Q: The target is a class I SAM-dependent methyltransferase from Pseudomonadota.

Target sequence: MGTTAADFWRHNTDLRDITPRGERFPEVGLFDVLRSACQGVVFDFGCGDGRLSPAFDPDRYFGFDINATALKVARVTNPKHRYVTQWLPADTWLAWTVLLHVPDDELPAVLDGANRYSRIVVGEVMGRRWRREGEPPVFNREPEEYEAMFERPVMRMQVPYPRYGCDLTVLVFD

Starting nanobody sequence: DVQLVESGGGLVQPGGSLRLSCAASESTPRKYSMAWYRQGPGEQRELVAVIKKSGRILYADSVKGRFTISRDNAKNMVYLLMSNLRPEDTAVYYCNRVIGGPWGQGTQVTVSS

This is the structural model for those sequences.
């Protein structure tokens, strides 16, 4: 095991590594899915360069990332949206293609933080068969593993991800 | 440090049954959502069954209706009752907290005629 995943993402200057395979908007309907799943003010955890920010009204959105370079780009690209370096209260905690980059030993603390929000939305390719070593490594999990971390109701949906011939699984916890 | 020891594996014919046990060194099964995972030759470790802290249960589709997870909080034990076993259930089975931490050695289940 090399550098921790947090250390890698904190210092990564190649912003294409922030989203899997460089895809920013994999589908024409992605924003509709996001708007349907999220409620109220959205805290976009791991927002990167602001790839999802345009889905949301600027006054109902906070983007958060540990990568200062990504936030600099996000602020230039989306000058009306807000980007922060601290967790802030919001109605929805959103993690889109982010948690698969968080190692198993770090994930519980992240989810404990997320559990303070009234709505949690997680979207990514799920299933341990998708795990791979490398840089960056990916730590894909079964939907049931995320569901087991919370004691609240969950809704599960699938969104086509044609680039890889699979679906993204979206989990919405209330 | 939590120590988890899996046991109860063995060689069994298709259609057979086995009961796996997981002994924890502390009150881990009461404090956490617990899971059974398995890993076949050349495969990634996959989730089999979950028992949440609340007692609610989740199964992988491939084992639903055939496997039963349970726990005994007084004995710090988690169990997996496997019925109607198939060759594709052949794997090393591991018990852990959900998401996982350090893995034990596991227990081998081999389903072969």
């Amino acid at each position: 095991m090399g550098t921790t995943a947090a250390d890698f993402w904190r210092h990564n200057t190649d912003l294409r590594d922030i989203t899997p395979r460089g895809e920013r908007f994999p589908e024409v309907g992605l924003f509709d899915v996001l708007r349907s799943a999220c409620q109220g003010v959205v805290f976009d955890f791991g927002c990167g360069d602001g790839r999802l920010s345009p889905a949301f009204d600027p006054d109902r959105y906070f983007g958060f990332d540990i990568n200062a370079t990504a936030l600099k780009v996000a602020r230039v690209t989306n000058p009306k949206h807000r980007y922060v370096t601290q967790w802030l209260p919001a109605d929805t905690w959103l993690a889109w293609t982010v948690l698969l980059h968080v190692p198993d030993d770090e994930l519980p603390a992240v989810l404990d933080g997320a559990n303070r929000y009234s709505r949690i939305v997680v979207g990514e390719v799920m299933g341990r068969r998708w795990r791979r070593e490398g840089e960056p490594p990916v730590f894909n999990r079964e939907p049931e593993e995320y569901e087991a971390m919370f004691e609240r109701p969950v809704m599960r949906m699938q969104v086509p991800y044609p680039r890889y011939g699979c679906d993204l699984t979206v989990l919405v916890f209330d | 440090d939590v120590q988890l020891v899996e046991s109860g594996g063995g060689l069994v014919q298709p259609g057979g049954s086995l009961r796996l046990s997981c002994a924890a060194s502390e009150s881990t099964p009461r404090k956490y959502s617990m899971a059974w995972y398995r890993q076949g030759p050349g495969e990634q470790r996959e989730l089999v069954a979950v028992i949440k802290k609340s007692g609610r249960i989740l199964y992988a589709d491939s084992v639903k209706g055939r496997f039963t997870i349970s726990r005994d909080n007084a004995k710090n034990m988690v169990y997996l009752l496997m019925s109607n076993l198939r060759p594709e259930d052949t794997a090393v089975y591991y018990c852990n907290r959900v998401i996982g931490g350090p893995w034990g050695q596991g227990t081998q289940v081999t389903v072969s005629s």

A: Every structure and every effect on binding here is computed, not measured.

Q: The binder's Ile99, in CDR3, touches the target's Asp104, Leu107, Arg141, Glu145 and Met149, and its backbone hydrogen-bonds to Arg128. Would I99F make the binder better?

A: Probably, yes, by a large predicted margin. Phe99 loses the hydrogen bond but keeps the other contacts and adds the target's Pro108 and Tyr146. The ring likely fills this partly hydrophobic pocket more completely. This variant becomes the current lead.

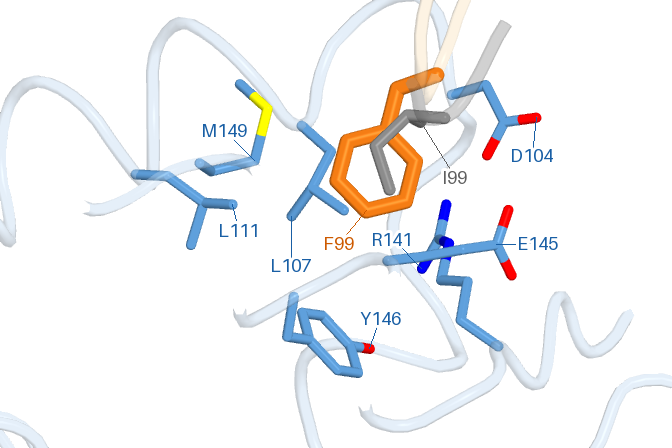
I99F, with the old side chain in gray, the new in orange, and target residues including Leu107, Tyr146 and Met149 in blue. These views use one predicted model apiece and draw its polar contacts as dashes; the text goes by what most predictions agree on, which may be fewer bonds.

Q: The binder's Thr28 and Tyr32 in CDR1 make no stable contact, and Lys53 in CDR2 grazes the target's Glu151. With T28I/Y32N/K53L, does the binder become less sticky?

A: Yes, it is predicted to be less sticky. Ile28 and Asn32 make no stable contact either, and Leu53 still grazes Glu151, so the contacts don't explain the drop.

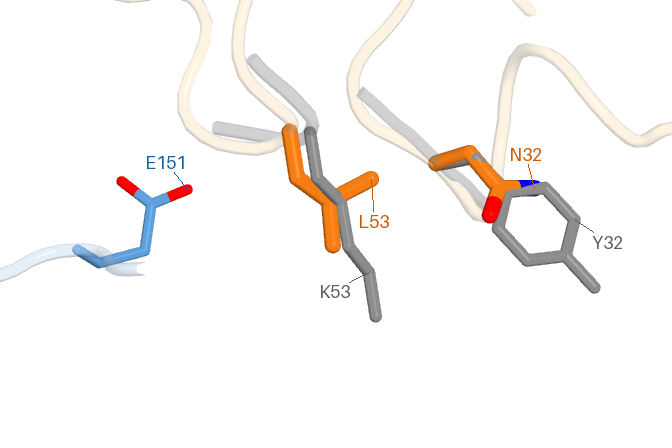
K53L and Y32N, with the target's Glu151.

Q: The binder's Ser33 hydrogen-bonds to the target backbone at Ala148, and its Lys52 at Glu147 and Phe150. Both touch Ala148, as does the binder's Val98, which also meets the target's Glu145. Should I expect S33A/K52Y/V98A to leave binding intact, or change it?

A: Expect a change, much for the worse. No reliable binding pose emerges. Losing hydrogen-bonding groups and nonpolar bulk may both matter, but no single substitution can be blamed.

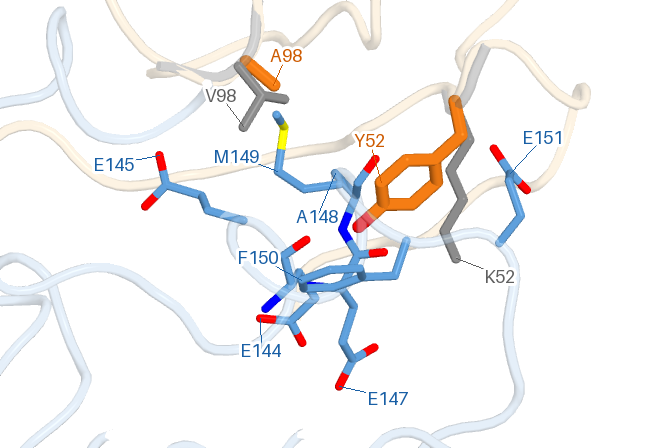
K52Y and V98A laid onto the current lead's pose, near target residues including Glu145, Ala148 and Phe150.

Q: Back to the binder's Lys53, which only brushes the target's Glu151. Is binding stronger or weaker with K53I?

A: Much weaker, in the prediction. Ile53 still brushes Glu151, while the binder's Phe99 loses the target's Tyr146. A side chain branched near the backbone may shift the loop and the binder's seating.

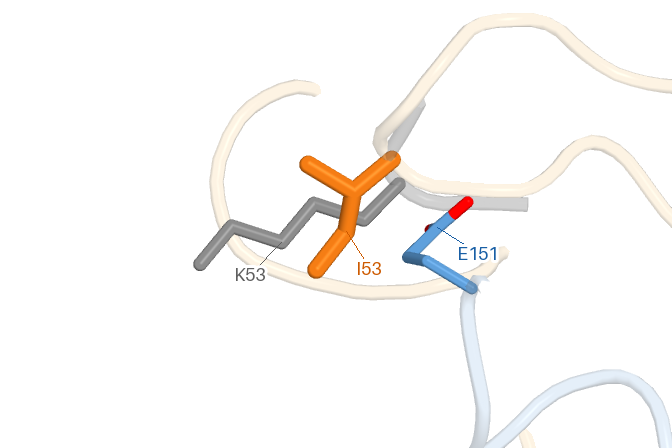
K53I beside the target's Glu151.

Q: The binder's Leu58 rests on the target's Glu144, its Val98 on Glu145 and Ala148, and its Phe99 in the pocket. Would L58T/V98I/F99L improve the binder?

A: Probably not; it looks far worse, and the binder cannot be placed with confidence. Giving up the aromatic ring may contribute, though the substitutions are not separated here.

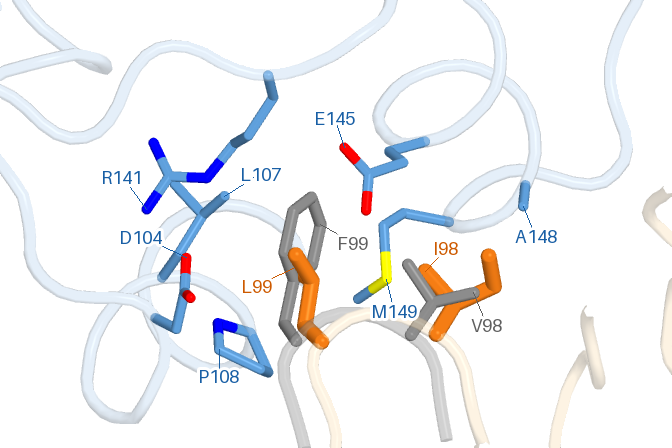
F99L and V98I, with target residues including Leu107, Glu145 and Met149.

Q: The binder's Ser33, in CDR1, touches the target's Ala148 and bonds to its backbone. Does S33T make the binder less sticky?

A: Yes, far less, as modelled. Thr33 hardly reaches Ala148. The binder's Val50, Lys52 and Leu58 gain contacts, but its framework Tyr37 loses the target's Arg128 and Glu145. The extra methyl group may tilt the binder toward CDR2.

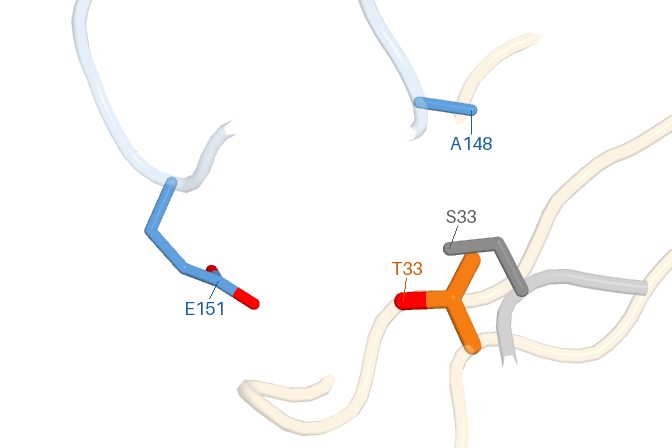
S33T, with the target's Ala148 and Glu151.

Q: The binder's Lys52, in CDR2, lies against the target's Ala148 and bonds to the backbone of Glu147 and Phe150. Should K52D leave binding intact, or change it?

A: The prediction is a large change for the worse, with no dependable pose. Lysine's amino group likely caps the backbone carbonyls exposed where the target helix ends. Short, negative aspartate cannot do that, and nearby glutamates may repel it.

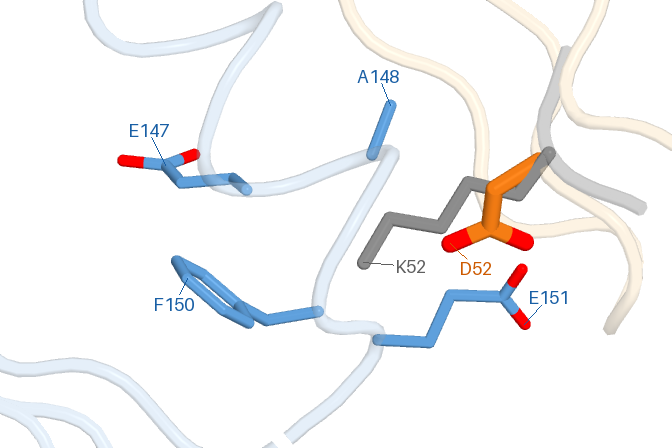
K52D, with the target's Glu147, Ala148, Phe150 and Glu151.

Q: The binder's Val98, in CDR3, sits against the target's Glu145 and Ala148. Pick the word for V98H's binding: stronger or weaker?

A: Weaker, by a large computed margin. The binder finds no convincing pose, perhaps because histidine is too bulky and polar for this spot against the helix.

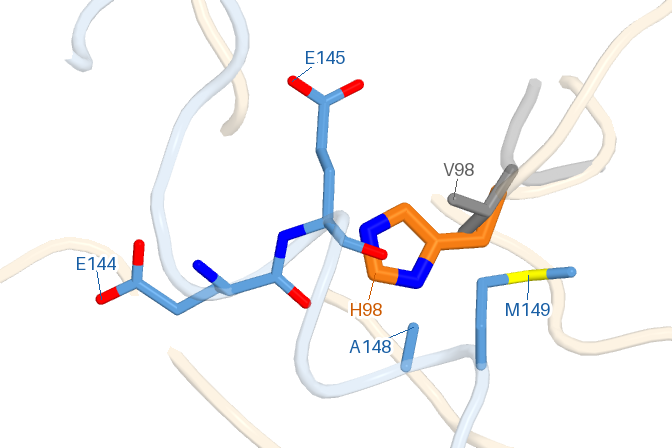
V98H laid onto the current lead's pose, near the target's Glu144, Glu145, Ala148 and Met149.

Q: S33G removes the binder side chain that bonds to the target's Ala148. Would that make the binder better?

A: Probably not; predicted binding is far worse. Gly33 makes no lasting contact, and the binder's Tyr37 stops packing against the target's Arg128 and Glu145. Glycine probably leaves a gap and loosens the loop.

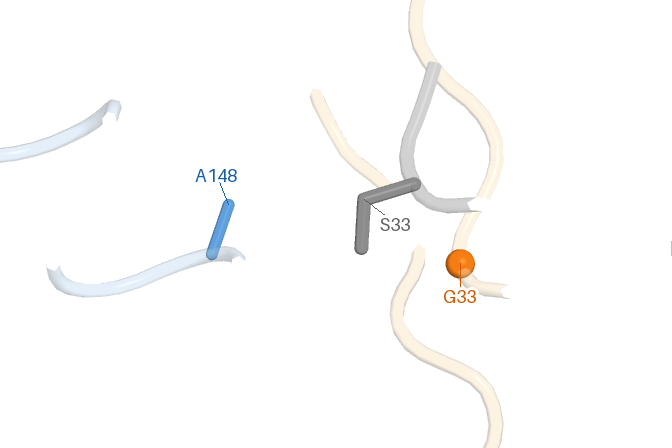
S33G beside the target's Ala148.

Q: The binder's Tyr59 skims the target's Glu144, its Val98 meets Glu145 and Ala148, and its Phe99 fills the pocket. Is Y59H/V98L/F99Y less sticky?

A: Yes, it is predicted to be much less sticky, and its pose is uncertain. Leucine may crowd the helix, or tyrosine's hydroxyl may fit the pocket poorly, but this trial cannot tell.

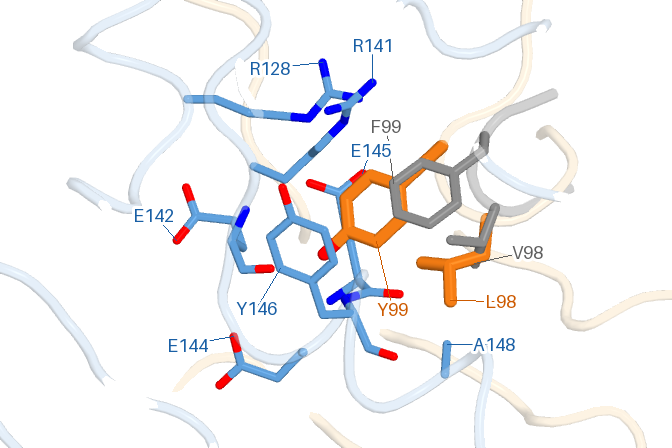
F99Y and V98L laid onto the current lead's pose, near target residues including Arg141, Glu145 and Tyr146.

Q: The binder's Leu58, in CDR2, leans on the target's Glu144. Should I expect L58T alone to preserve binding, or change it?

A: Expect it to get much worse. Thr58 scarcely reaches Glu144. Leucine likely covers the nonpolar stem of that glutamate in a way the shorter, polar threonine cannot.

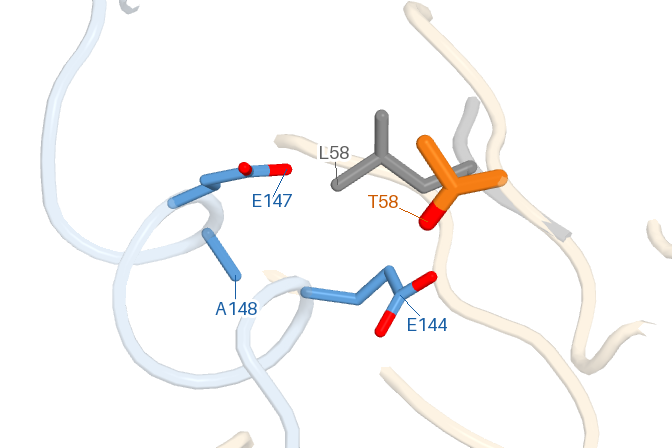
L58T, with the target's Glu144, Glu147 and Ala148.

Q: The binder's Ser33 bonds to the target's Ala148, its Val50 grazes Glu144 and Ala148, and its Arg56 grazes Glu151. Stronger or weaker with S33Y/V50W/R56N?

A: Far weaker, by prediction, with no trustworthy pose. The large aromatic side chains probably lack room against the helix, though their individual effects are unknown.

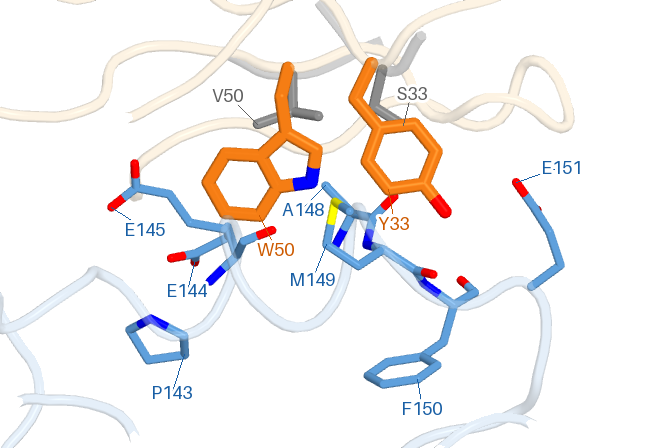
S33Y and V50W laid onto the current lead's pose, near target residues including Glu144, Ala148 and Met149.

Q: S33P removes the binder hydroxyl that bonds to the target backbone at Ala148. Would it make the binder better?

A: Probably, yes; predicted binding improves. Pro33 rests against Ala148 without the hydrogen bond. Its compact ring may supply the close fit that threonine and glycine lack, while stiffening the loop. The current lead now carries S33P/I99F.

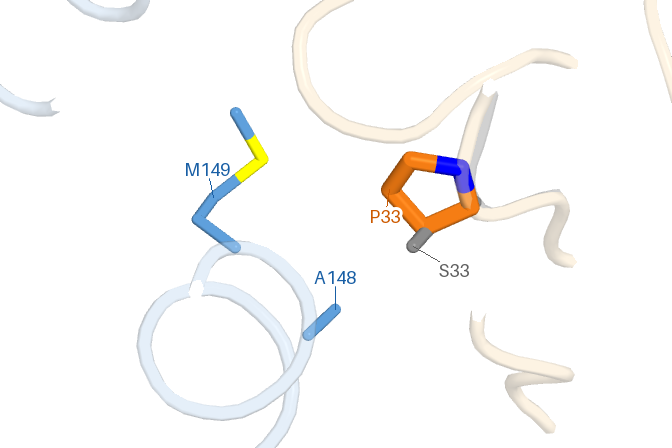
S33P, with the target's Ala148 and Met149.

Q: Now the binder's Pro33 touches the target's Ala148, its Phe99 occupies the pocket, and its Gly100 brushes the target's Asp104. Does P33L/F99L/G100I reduce stickiness?

A: Yes, modelled stickiness falls sharply, and no clear pose remains. The trial replaces both residues that helped earlier and adds bulk to CDR3, and any of these could hurt.

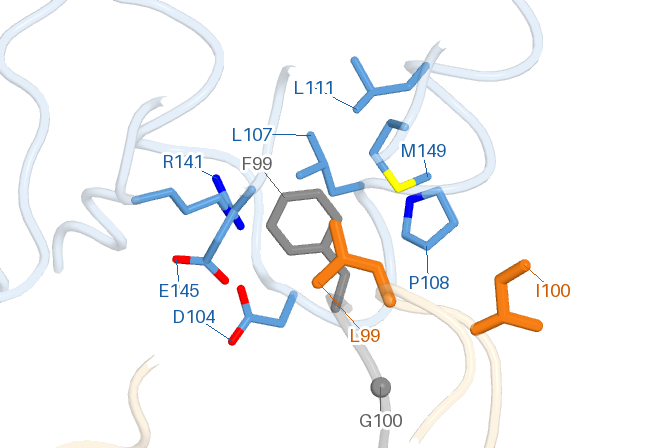
F99L and G100I, with target residues including Asp104, Leu107 and Met149.

Q: In the current lead, Arg30 in CDR1 and Arg56 and Ile57 in CDR2 have no consistent target contact. Should R30P/R56Y/I57P leave binding intact, or change it?

A: Change it, for the better, according to the prediction. The new residues make no consistent contact either, but the backbone of the binder's Lys53 gains a hydrogen bond to the target's Glu151. The prolines may hold the loops in a helpful shape, though no substitution can be credited alone. All three join the current lead.

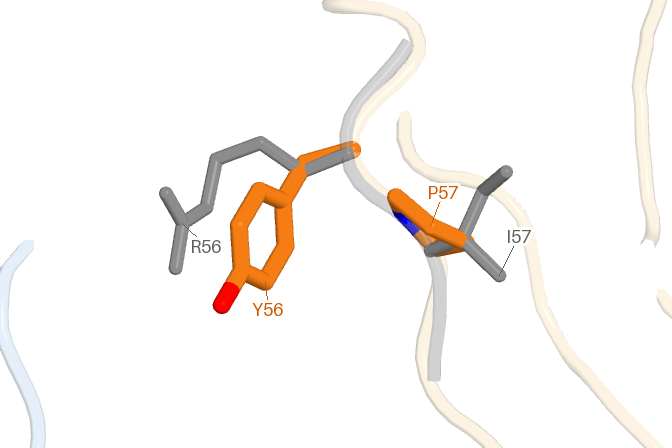
R56Y and I57P, with no target residue close enough to draw.

Q: The binder's Lys52 now touches the target's Ala148 and Glu151 and bonds to the backbone of Phe150. Which word suits K52I's binding, stronger or weaker?

A: Weaker, with a large predicted loss. Ile52 still touches both residues but cannot make the bond. The binder's Ser54 loses its hydrogen bonds to Glu151 and its Val50 loses Ala148, although its Phe99 gains the target's Leu111. Together with K52D, this suggests that lysine's amino group anchors CDR2.

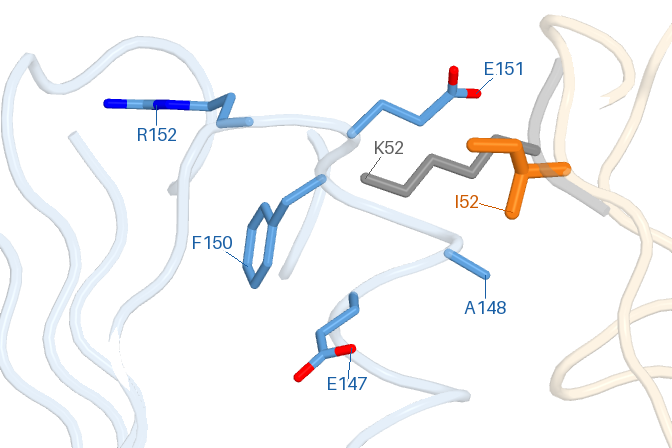
K52I, with target residues including Ala148, Phe150 and Glu151.

Q: The binder's Lys53 bonds through its backbone to the target's Glu151. Would K53N make the binder better?

A: Probably not; predicted binding looks about the same, so the current lead keeps lysine. Asn53 makes the same backbone bond, which may be why the swap is tolerated. Isoleucine's poor showing on an earlier lead suggests that side-chain shape or polarity still matters.

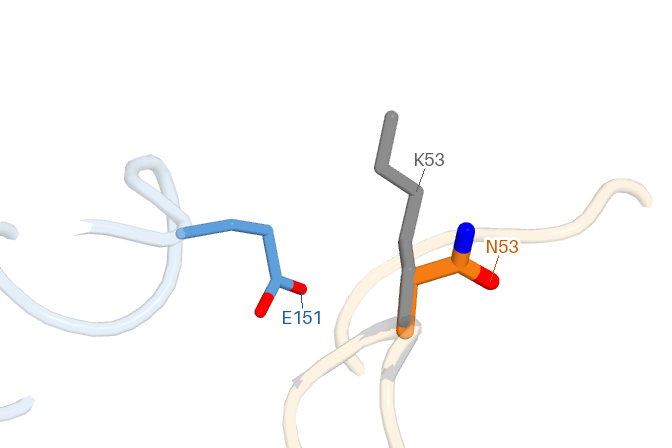
K53N beside the target's Glu151.

Q: Which design comes out best overall?

A: The one carrying R30P/S33P/R56Y/I57P/I99F. It is predicted to bind far better than the starting nanobody, with a confidently modelled interface.

Its sequence: DVQLVESGGGLVQPGGSLRLSCAASESTPPKYPMAWYRQGPGEQRELVAVIKKSGYPLYADSVKGRFTISRDNAKNMVYLLMSNLRPEDTAVYYCNRVFGGPWGQGTQVTVSS

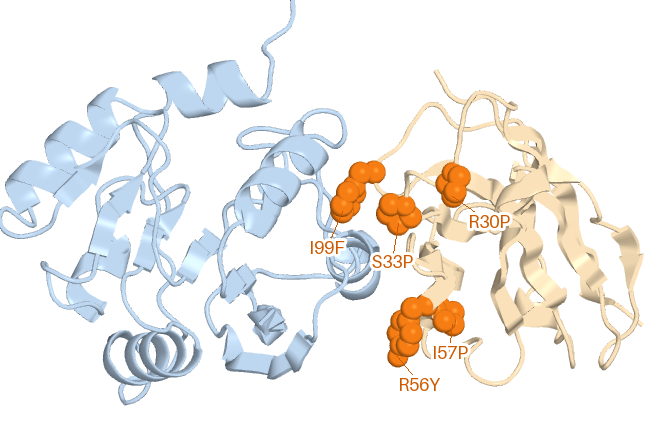
The whole final complex, with the target in pale blue, the binder in pale orange, and side chains that differ from the start as orange spheres.

Q: What does this target want from a binder?

A: The predictions favor a close fit along the target's helix from Glu144 to Met149. On the binder, that means phenylalanine at 99 for the adjoining pocket, compact proline at 33, valine at 98 and leucine at 58. The binder's framework Tyr37 and Leu47 also lie against this helix, though no trial varies them.

At the helix end, they favor the binder's Lys52 bonding to the target backbone, with its Ser54 and the backbone of its residue 53 holding the target's Glu151. Lysine or asparagine serves at 53.

They disfavor aspartate or isoleucine at binder position 52, isoleucine at 53, threonine at 58, histidine at 98, and glycine or threonine at 33. Bulky residues at 33 or 50, and leucine or tyrosine at 99, also look risky, but that evidence comes only from combined substitutions.